Part of this binding site is greasy and part is densely positive, with arginines and a lysine lying close to aromatic and aliphatic side chains and few acids nearby. How can one small protein surface satisfy both? The target is RNA 2',3'-cyclic phosphodiesterase from an Actinomycetes bacterium, and the binder is a nanobody. Every structure here is modelled, and every verdict comes from computed interface scores, not from affinities measured in the laboratory.

Target sequence: MGGDIARLFVALALPAAVKEELARAIEVLGSRVAGARWVPKENLHLTLAFLGRVEDDRVADVSGAVAAAVEGHVEFTVRLGSLGAFPSAKRARVVWLGLDDPTRGLAGVADSVGEAREKLGFPREARAFTPHLTLARVKTPAPVSLDATVRPIAFPVQRIGLFESRLGRPHAVYNELATFPFRRGS
Starting nanobody: DVQLQESGGGSVQAGGSLTLSCTASGLNFDFYDHGWYRQAPGKERELIATILDDGDTNYKDSVQGRFIITRDNTGDNTKSTVTLQMNRLKPEDTAVYYCNTLSFPNLRDTWGQGTRVTVSS

Backbone model:
């Protein structure tokens, strides 16, 4: 009865050039905030949906539903946006980077994956989708300067992945279990 | 909609203990950071304990060493709970206690009714 359980999420992996720019920004920001847990370069991603705990024997069904959900989606381009902090720069607990998505392609994919989540019986997400890249968590709320420059790199969104999160120290380890390509544009 | 349900409050003498529980529907509980807050009469709601999605914890100085936040992540997504074990309670711990997620960026604040804790001398 207590079989193996995976912690799954659906996400966009980032191109190497984007990860390098984010790592540079993290290095600049990191000199300004003691006590932050910065996301390692290899873990930088854009989350589309959390699935949570999934029994191993359901992983194939989840993968099939995600594949079906993205069928018909076409590649699009997004751009790195502005830095932000939650709940505020004065009392930051999360530091993040926004994304500009003029075609609303990320929102469309998130909607499709969200429908698949509901059909699979996962809890409904209450929040609206807002694309963002988490850069750091801060255990004790602290002020942060958001003055760092992040180059507004544009990059293609060509696929998404199903990821497993394994808890560990100093950081979680993410394993990509499956990849779901979009159709090419004209 | 997110539905947060706090329970476990009550009246206790100073030095006593209580365990508060938080359950949520409409959230993927495993992937969020969670916090316990409290609001004493006439005061603003304050964050007193935090547990991150990886289990790391943080406490406000006034409760450090007395309160323990834990997460039970056994079973499927709908059975996760977050608890606050409160030990060596003091009259100044009297408040309504709330749980919430520390989600970002567009999560609208959703607060339950809370659970009242009264600590008498």
């Amino acid at each position: 009865m207590g079989g193996d359980i995976a912690r799954l999420f659906v996400a966009l992996a980032l191109p190497a050039a984007v990860k390098e720019e984010l790592a540079r920004a993290i290095e600049v920001l990191g000199s300004r905030v003691a006590g932050a847990r910065w996301v390692p370069k290899e873990n930088l991603h854009l989350t589309l949906a959390f699935l949570g705990r999934v029994e191993d024997d359901r992983v194939a069904d989840v993968s099939g539903a995600v594949a079906a959900a993205v069928e018909g989606h076409v590649e699009f381009t997004v751009r790195l946006g502005s830095l932000g902090a939650f709940p505020s720069a004065k009392r930051a607990r999360v530091v993040w980077l926004g994304l500009d998505d003029p075609t609303r392609g990320l929102a469309g994919v998130a909607d499709s994956v969200g429908e698949a989540r509901e059909k699979l019986g996962f809890p409904r997400e209450a929040r609206a989708f807002t694309p963002h890249l988490t850069l750091a968590r801060v255990k004790t709320p602290a002020p942060v300067s958001l003055d760092a420059t992040v180059r507004p790199i544009a990059f293609p969104v060509q696929r998404i992945g199903l990821f497993e999160s394994r808890l560990g120290r100093p950081h979680a380890v993410y394993n990509e279990l499956a990849t779901f390509p979009f159709r090419r544009g004209s | 909609d997110v539905q947060l349900q706090e329970s476990g409050g009550g009246s206790v003498q100073a030095g006593g203990s209580l365990t508060l529980s938080c359950t949520a529907s409409g959230l993927n509980f495993d992937f969020y950071d969670h916090g316990w807050y409290r609001q004493a009469p006439g005061k603003e709601r304050e964050l007193i304990a935090t547990i991150l999605d990886d289990g790391d914890t943080n406490y406000k100085d006034s409760v450090q060493g007395r309160f323990i936040i834990t997460r039970d992540n056994t079973g499927d997504n709908t059975k996760s709970t977050v608890t606050l074990q409160m030990n060596r309670l003091k009259p100044e711990d009297t408040a309504v206690y709330y749980c919430n997620t520390l989600s970002f960026p567009n999560l609208r604040d959703t607060w339950g009714q809370g659970t009242r804790v009264t600590v008498s001398s």

Residues are numbered sequentially along each chain, not by an antibody scheme. In the starting model, binder F31 in CDR1 lies against target R7, L8, F9, F50 and G52. Binder acids D30, D33, D53, D54 and D56 pair with target R53, R137, R37 and K139. In CDR3, F104 sits against target F86, W96 and H132. Each variant below changes the best design so far, and replaces it only if predicted binding improves.

Problem 1. In the binder, D54L alters CDR2 and F104Y alters CDR3. Does a greasier CDR2 with a more polar CDR3 help?

Solution. Predicted binding is reduced, so both mutations are dropped. D54 had a salt bridge with target R37, and F104 packed on F86, W96 and H132. The variant's own contacts are not modelled reliably. Leucine cannot replace the lost charge, which may be part of the cost.

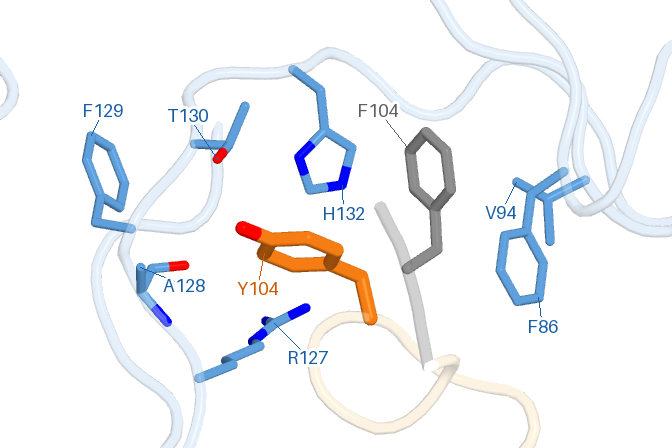
F104Y, with the old side chain gray, the new one orange and target residues including F86, V94 and H132 blue; the variant is laid onto the earlier design's pose. In every panel, a dashed line is a polar contact in that particular model; the text goes by what most predictions agree on, which may be fewer bonds.

Problem 2. L52K puts a positive charge in CDR2, while L107V shortens a CDR3 side chain. What happens?

Solution. These mutations leave predicted binding reduced, and neither is kept. L52 had packed on target R37 and L107 on target R127. No dependable new contacts can be read, but a lysine placed near R37 would probably be repelled.

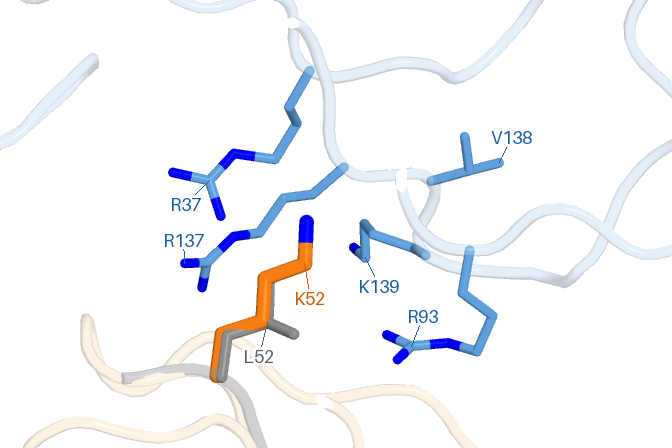
L52K near target R37, R93, R137, V138 and K139, with the variant laid onto the earlier design's pose.

Problem 3. D30T and F31L are neighbours in CDR1. One removes a charge, the other an aromatic ring. Is the pair tolerated?

Solution. No: predicted binding is reduced. D30 had a salt bridge with target R53 and a backbone hydrogen bond to R7, while F31 covered R7, L8, F9, F50 and G52. The new contacts are uncertain. Losing the acid and the ring are both plausible causes, and the variant cannot separate them.

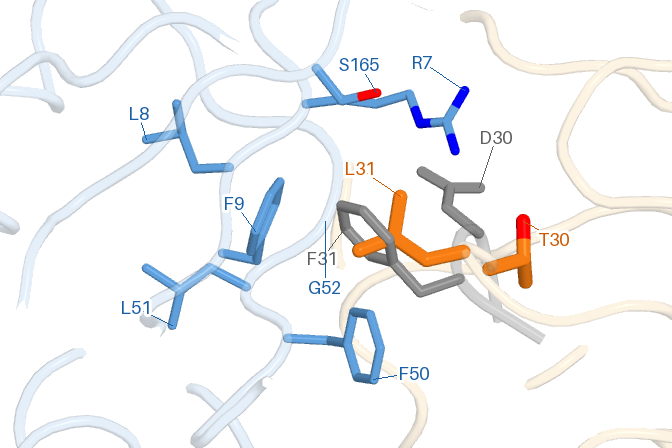
F31L and D30T near target R7, L8, F9, F50, L51, G52 and S165.

Problem 4. L27F enlarges a CDR1 side chain, and D54T replaces a CDR2 acid with a small polar residue. Better or worse?

Solution. Worse, with predicted binding reduced. L27 had no steady contact with the target, whereas D54 paired with target R37. The variant's contacts are again unclear, but threonine is uncharged, so the loss of that pairing is a likely contributor.

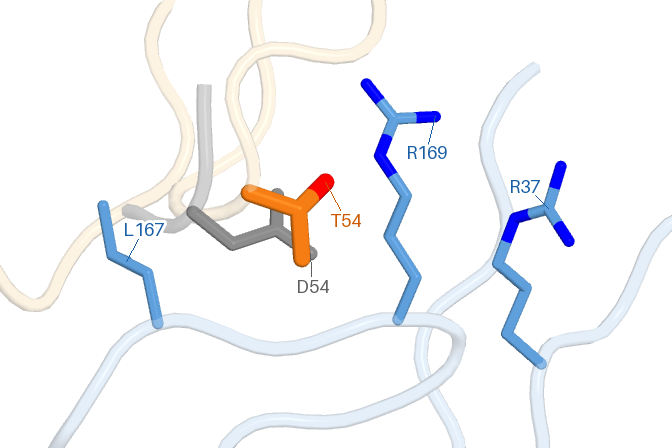
D54T near target R37, L167 and R169.

Problem 5. Two CDR3 mutations arrive together: F104L trades an aromatic side chain for an aliphatic one, and D109E lengthens an acid. What do they do?

Solution. Predicted binding is greatly improved, and both mutations are carried forward. L104 leaves F86, W96 and H132 for V94 and R137, with a backbone hydrogen bond to H132. E109, where the aspartate had no steady contact, now packs on F86 and forms a salt bridge with R91. Elsewhere, binder D53 gains a salt bridge with R7. The longer acid probably reaches the arginine better, but the gain belongs to the pair.

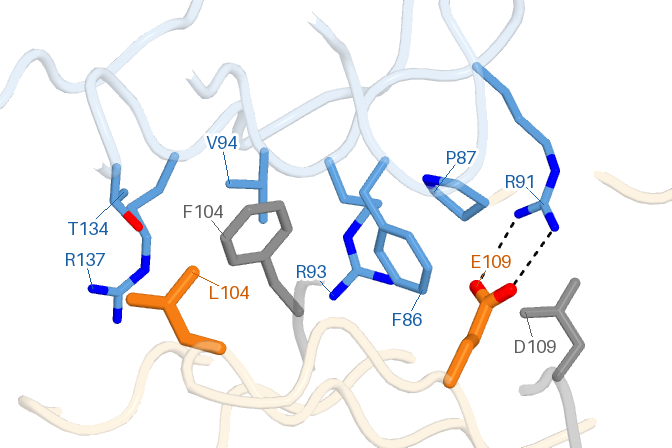
F104L and D109E near target F86, P87, R91, R93, V94, T134 and R137, with the old binder laid onto the new pose.

Problem 6. P105L and N106R change adjacent CDR3 residues, adding an aliphatic side chain and a positive charge. Can a positive charge pay at such a positive site?

Solution. Here it can: predicted binding is improved, and both mutations stay. P105 had packed on target F50; L105 reaches T47 as well. N106 had packed on R127, while R106 forms a salt bridge with E125. Opposite charges offer a reasonable explanation, though the two effects cannot be divided.

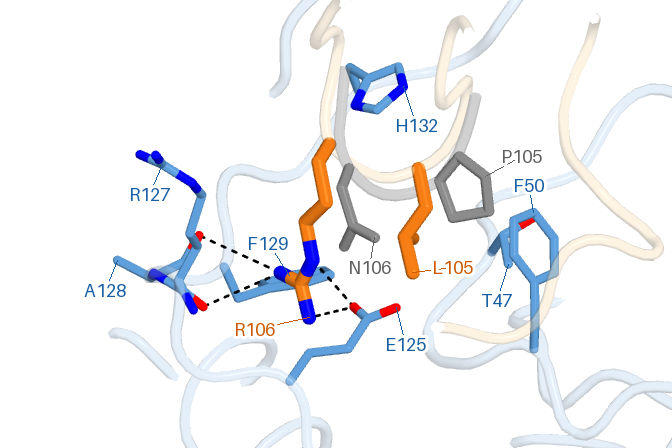
P105L and N106R near target T47, F50, E125, R127, A128, F129 and H132.

Problem 7. F31N makes a CDR1 position polar, and L107I swaps one aliphatic CDR3 residue for its isomer. What is the result?

Solution. Predicted binding is reduced, and the best design so far stands. I107 keeps the contacts L107 now has, with F86, W96 and H132. N31 holds only F50, losing R7, L8, F9 and G52. A small polar side chain probably suits this greasy patch poorly, though the isoleucine is not cleared of blame.

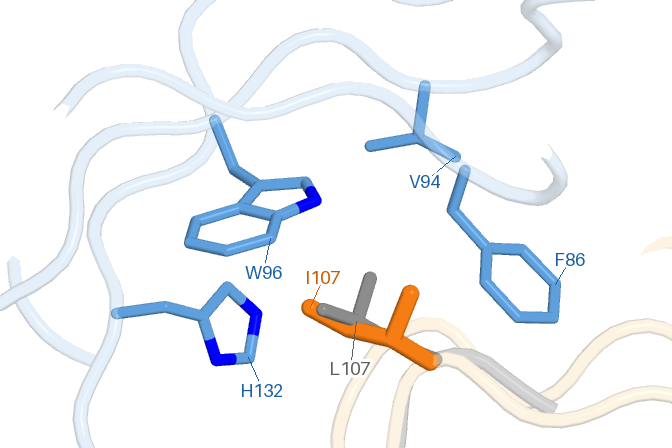
L107I near target F86, V94, W96 and H132.

Problem 8. F31Y adds a hydroxyl in CDR1, and D53Y replaces a CDR2 acid with an aromatic residue. Does the extra ring compensate for the lost charge?

Solution. It does not; predicted binding is reduced. Y31 touches only F50 of the five residues F31 had covered. D53 had salt bridges with R7 and R137, and Y53 merely packs on R137. The missing negative charge is a likely part of the loss.

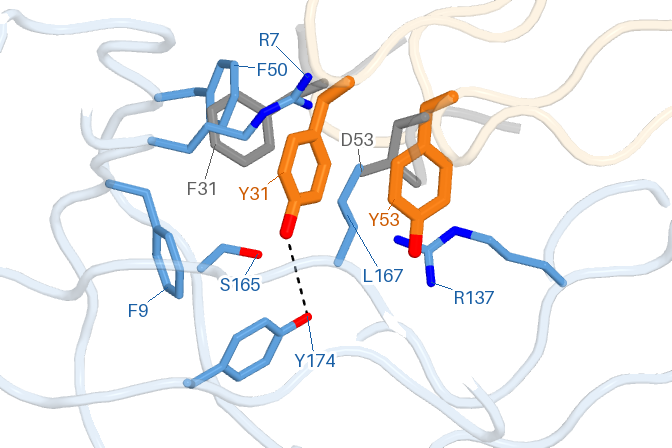
F31Y and D53Y near target R7, F9, F50, R137, S165, L167 and Y174.

Problem 9. N58A trims a CDR2 side chain, and N100S trims one in CDR3. Does giving up polar groups hurt?

Solution. On the contrary, predicted binding is improved, and both mutations are carried forward. N58 had packed on K139 and hydrogen-bonded to T140; A58 keeps only the packing. N100 had grazed R93, and S100 has no steady contact. Meanwhile F31 gains S165 and L47 gains R93. The direct contacts at the mutated positions do not explain the gain.

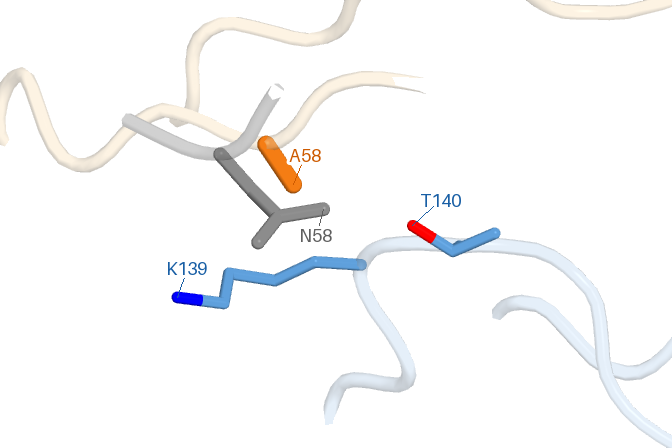
N58A near target K139 and T140.

Problem 10. F31H changes one CDR1 aromatic for a more polar one, and D54S removes a CDR2 acid. How does the variant fare?

Solution. Predicted binding is reduced. H31 keeps F50 but loses R7, L8, F9, G52 and S165. D54 had paired with R37 and packed on L167; S54 only grazes L167. Lost greasy contact and lost charge both fit the result.

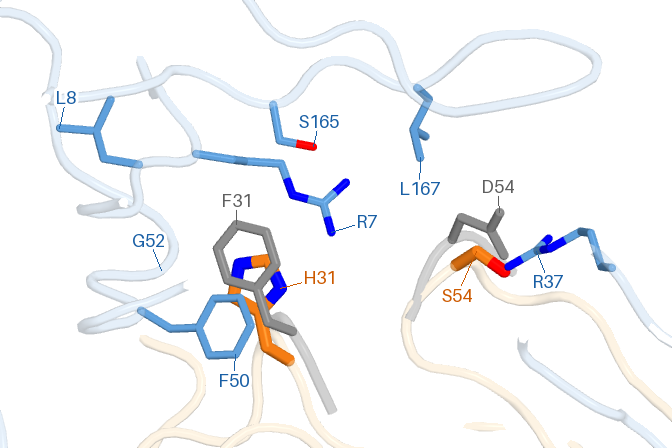
F31H and D54S near target R7, L8, R37, F50, G52, S165 and L167.

Problem 11. A58S returns a hydroxyl to CDR2, and S103D adds an acid to CDR3. Is either useful?

Solution. Together they leave predicted binding reduced. S58 still packs on K139 and gains a hydrogen bond to T140, while residue 103 has no steady contact before or after. F31 loses S165, and D30 loses G52. The local contacts look no poorer, so they leave the result largely unexplained.

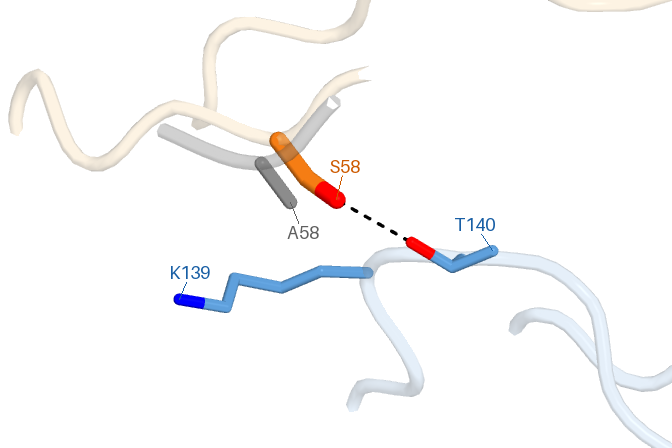
A58S near target K139 and T140.

Problem 12. Both mutations are in CDR2: D54F exchanges an acid for a large aromatic, and A58T adds a branched polar residue. Does more bulk help?

Solution. Predicted binding is reduced. F54 packs on R7, L167 and A172 but gives up the salt bridge with R37. T58 keeps K139 and hydrogen-bonds to its backbone, yet D56 loses its salt bridge with K139. The added packing probably does not repay the lost charge pairing.

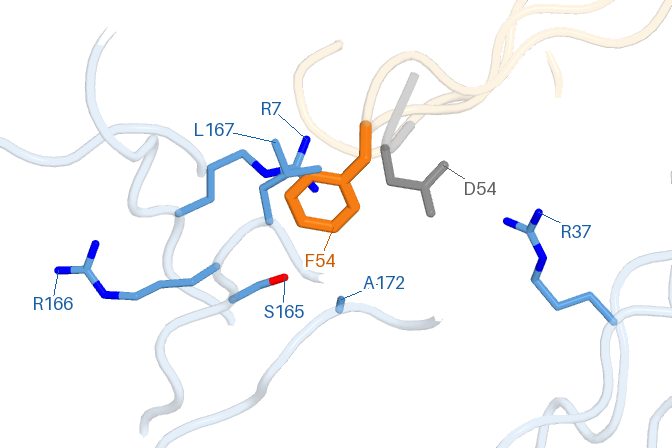
D54F near target R7, R37, S165, R166, L167 and A172.

Problem 13. F31Y returns in CDR1, now with L105A, which shortens a CDR3 side chain. Does the tyrosine do better in this setting?

Solution. Predicted binding is still reduced. Y31 now keeps most of the old contacts, losing only F9, and hydrogen-bonds to the backbone of R7. A105 retains F50 but loses T47. The smaller side chain may leave the greasy surface less well covered, though the tyrosine could also contribute.

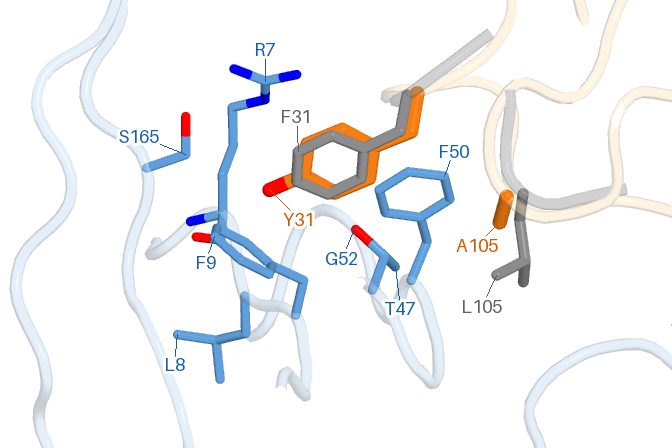
F31Y and L105A near target R7, L8, F9, T47, F50, G52 and S165.

Problem 14. F31M replaces the CDR1 ring with a flexible nonpolar chain, and L52V shortens a CDR2 residue. Is nonpolar character enough?

Solution. Not in this pair: predicted binding is reduced. M31 retains only F50, and V52 keeps K139 but loses R137. D53 also loses its salt bridge with R7. The aromatic ring probably matters at position 31, beyond simple greasiness.

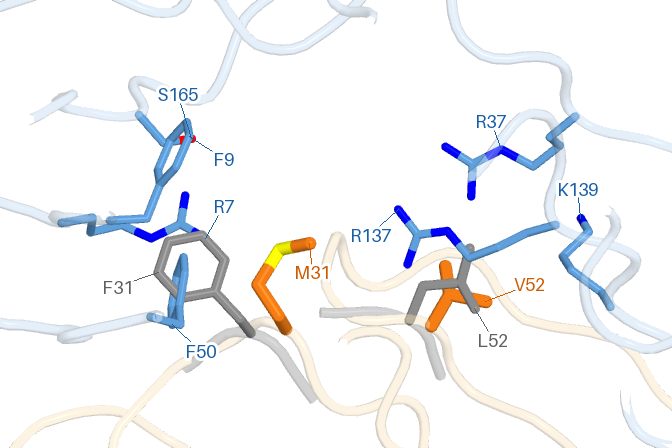
F31M and L52V near target R7, F9, R37, F50, R137, K139 and S165.

Problem 15. D54K reverses a charge in CDR2, and Y59V removes a nearby aromatic side chain. What follows?

Solution. Predicted binding is reduced. K54 still packs on L167, but the salt bridge with R37 is gone. Y59 had only grazed T140, and V59 has no steady contact. Like charges near R37 are a likely penalty.

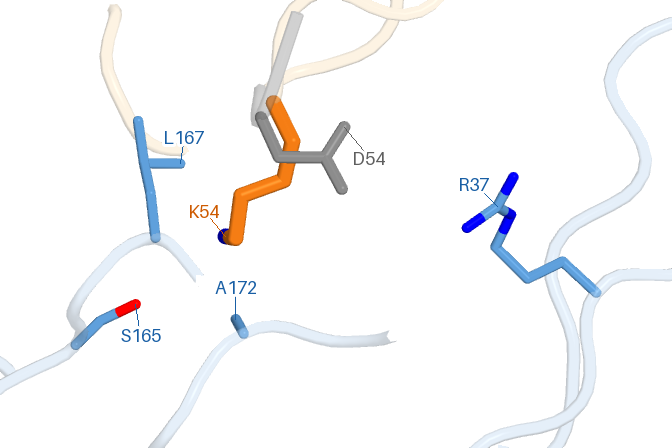
D54K near target R37, S165, L167 and A172.

Problem 16. G26Y and F31P both alter CDR1, one adding a large side chain and the other a rigid residue. Can the loop absorb them?

Solution. Predicted binding is reduced, and neither mutation is kept. G26 had grazed P123, while Y26 has no steady contact. P31 keeps only F50, and D30 loses its packing on G52 and R53. Proline is probably too small to cover what phenylalanine covered.

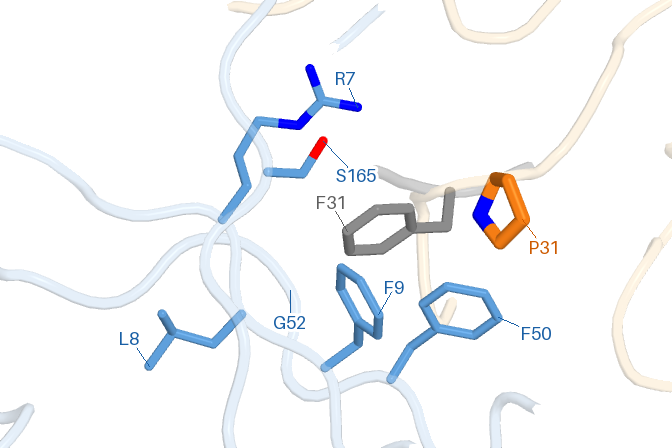
F31P near target R7, L8, F9, F50, G52 and S165.

The best design overall is the variant from Problem 9, carrying F104L, D109E, P105L, N106R, N58A and N100S. Its predicted binding is greatly improved over the start.

Final nanobody: DVQLQESGGGSVQAGGSLTLSCTASGLNFDFYDHGWYRQAPGKERELIATILDDGDTAYKDSVQGRFIITRDNTGDNTKSTVTLQMNRLKPEDTAVYYCSTLSLLRLRETWGQGTRVTVSS

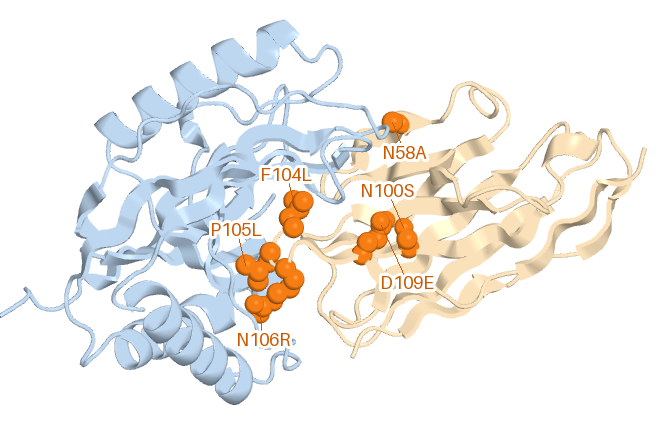
The whole final complex, with the target pale blue, the binder pale orange and the side chains that differ from the start shown as orange spheres.

What, then, does this target want from a binder? The predictions favor a large, nonpolar aromatic at position 31, against R7, L8, F9, F50, G52 and S165. Leucine, asparagine, tyrosine, histidine, methionine and proline all fare worse there, though always alongside another mutation. They also favor an acid at position 54, facing R37: leucine, threonine, serine, phenylalanine and lysine all lose, again in pairs. D30 and D53 pair with arginines too, and the one replacement tried at each loses; D33 and D56 look useful but are untested.

In CDR3, the favored set is leucine at 104, 105 and 107 for the greasy surface, glutamate at 109 for the arginines, and arginine at 106 for E125. The gains at 104 with 109, and at 105 with 106, came as pairs, so their shares are unknown. At position 58, alanine is favored over asparagine, serine and threonine, for reasons the contacts do not settle. Best avoided are positive charge facing R37, polar or small side chains at 31, and the assumption that one more hydrogen bond must improve predicted binding.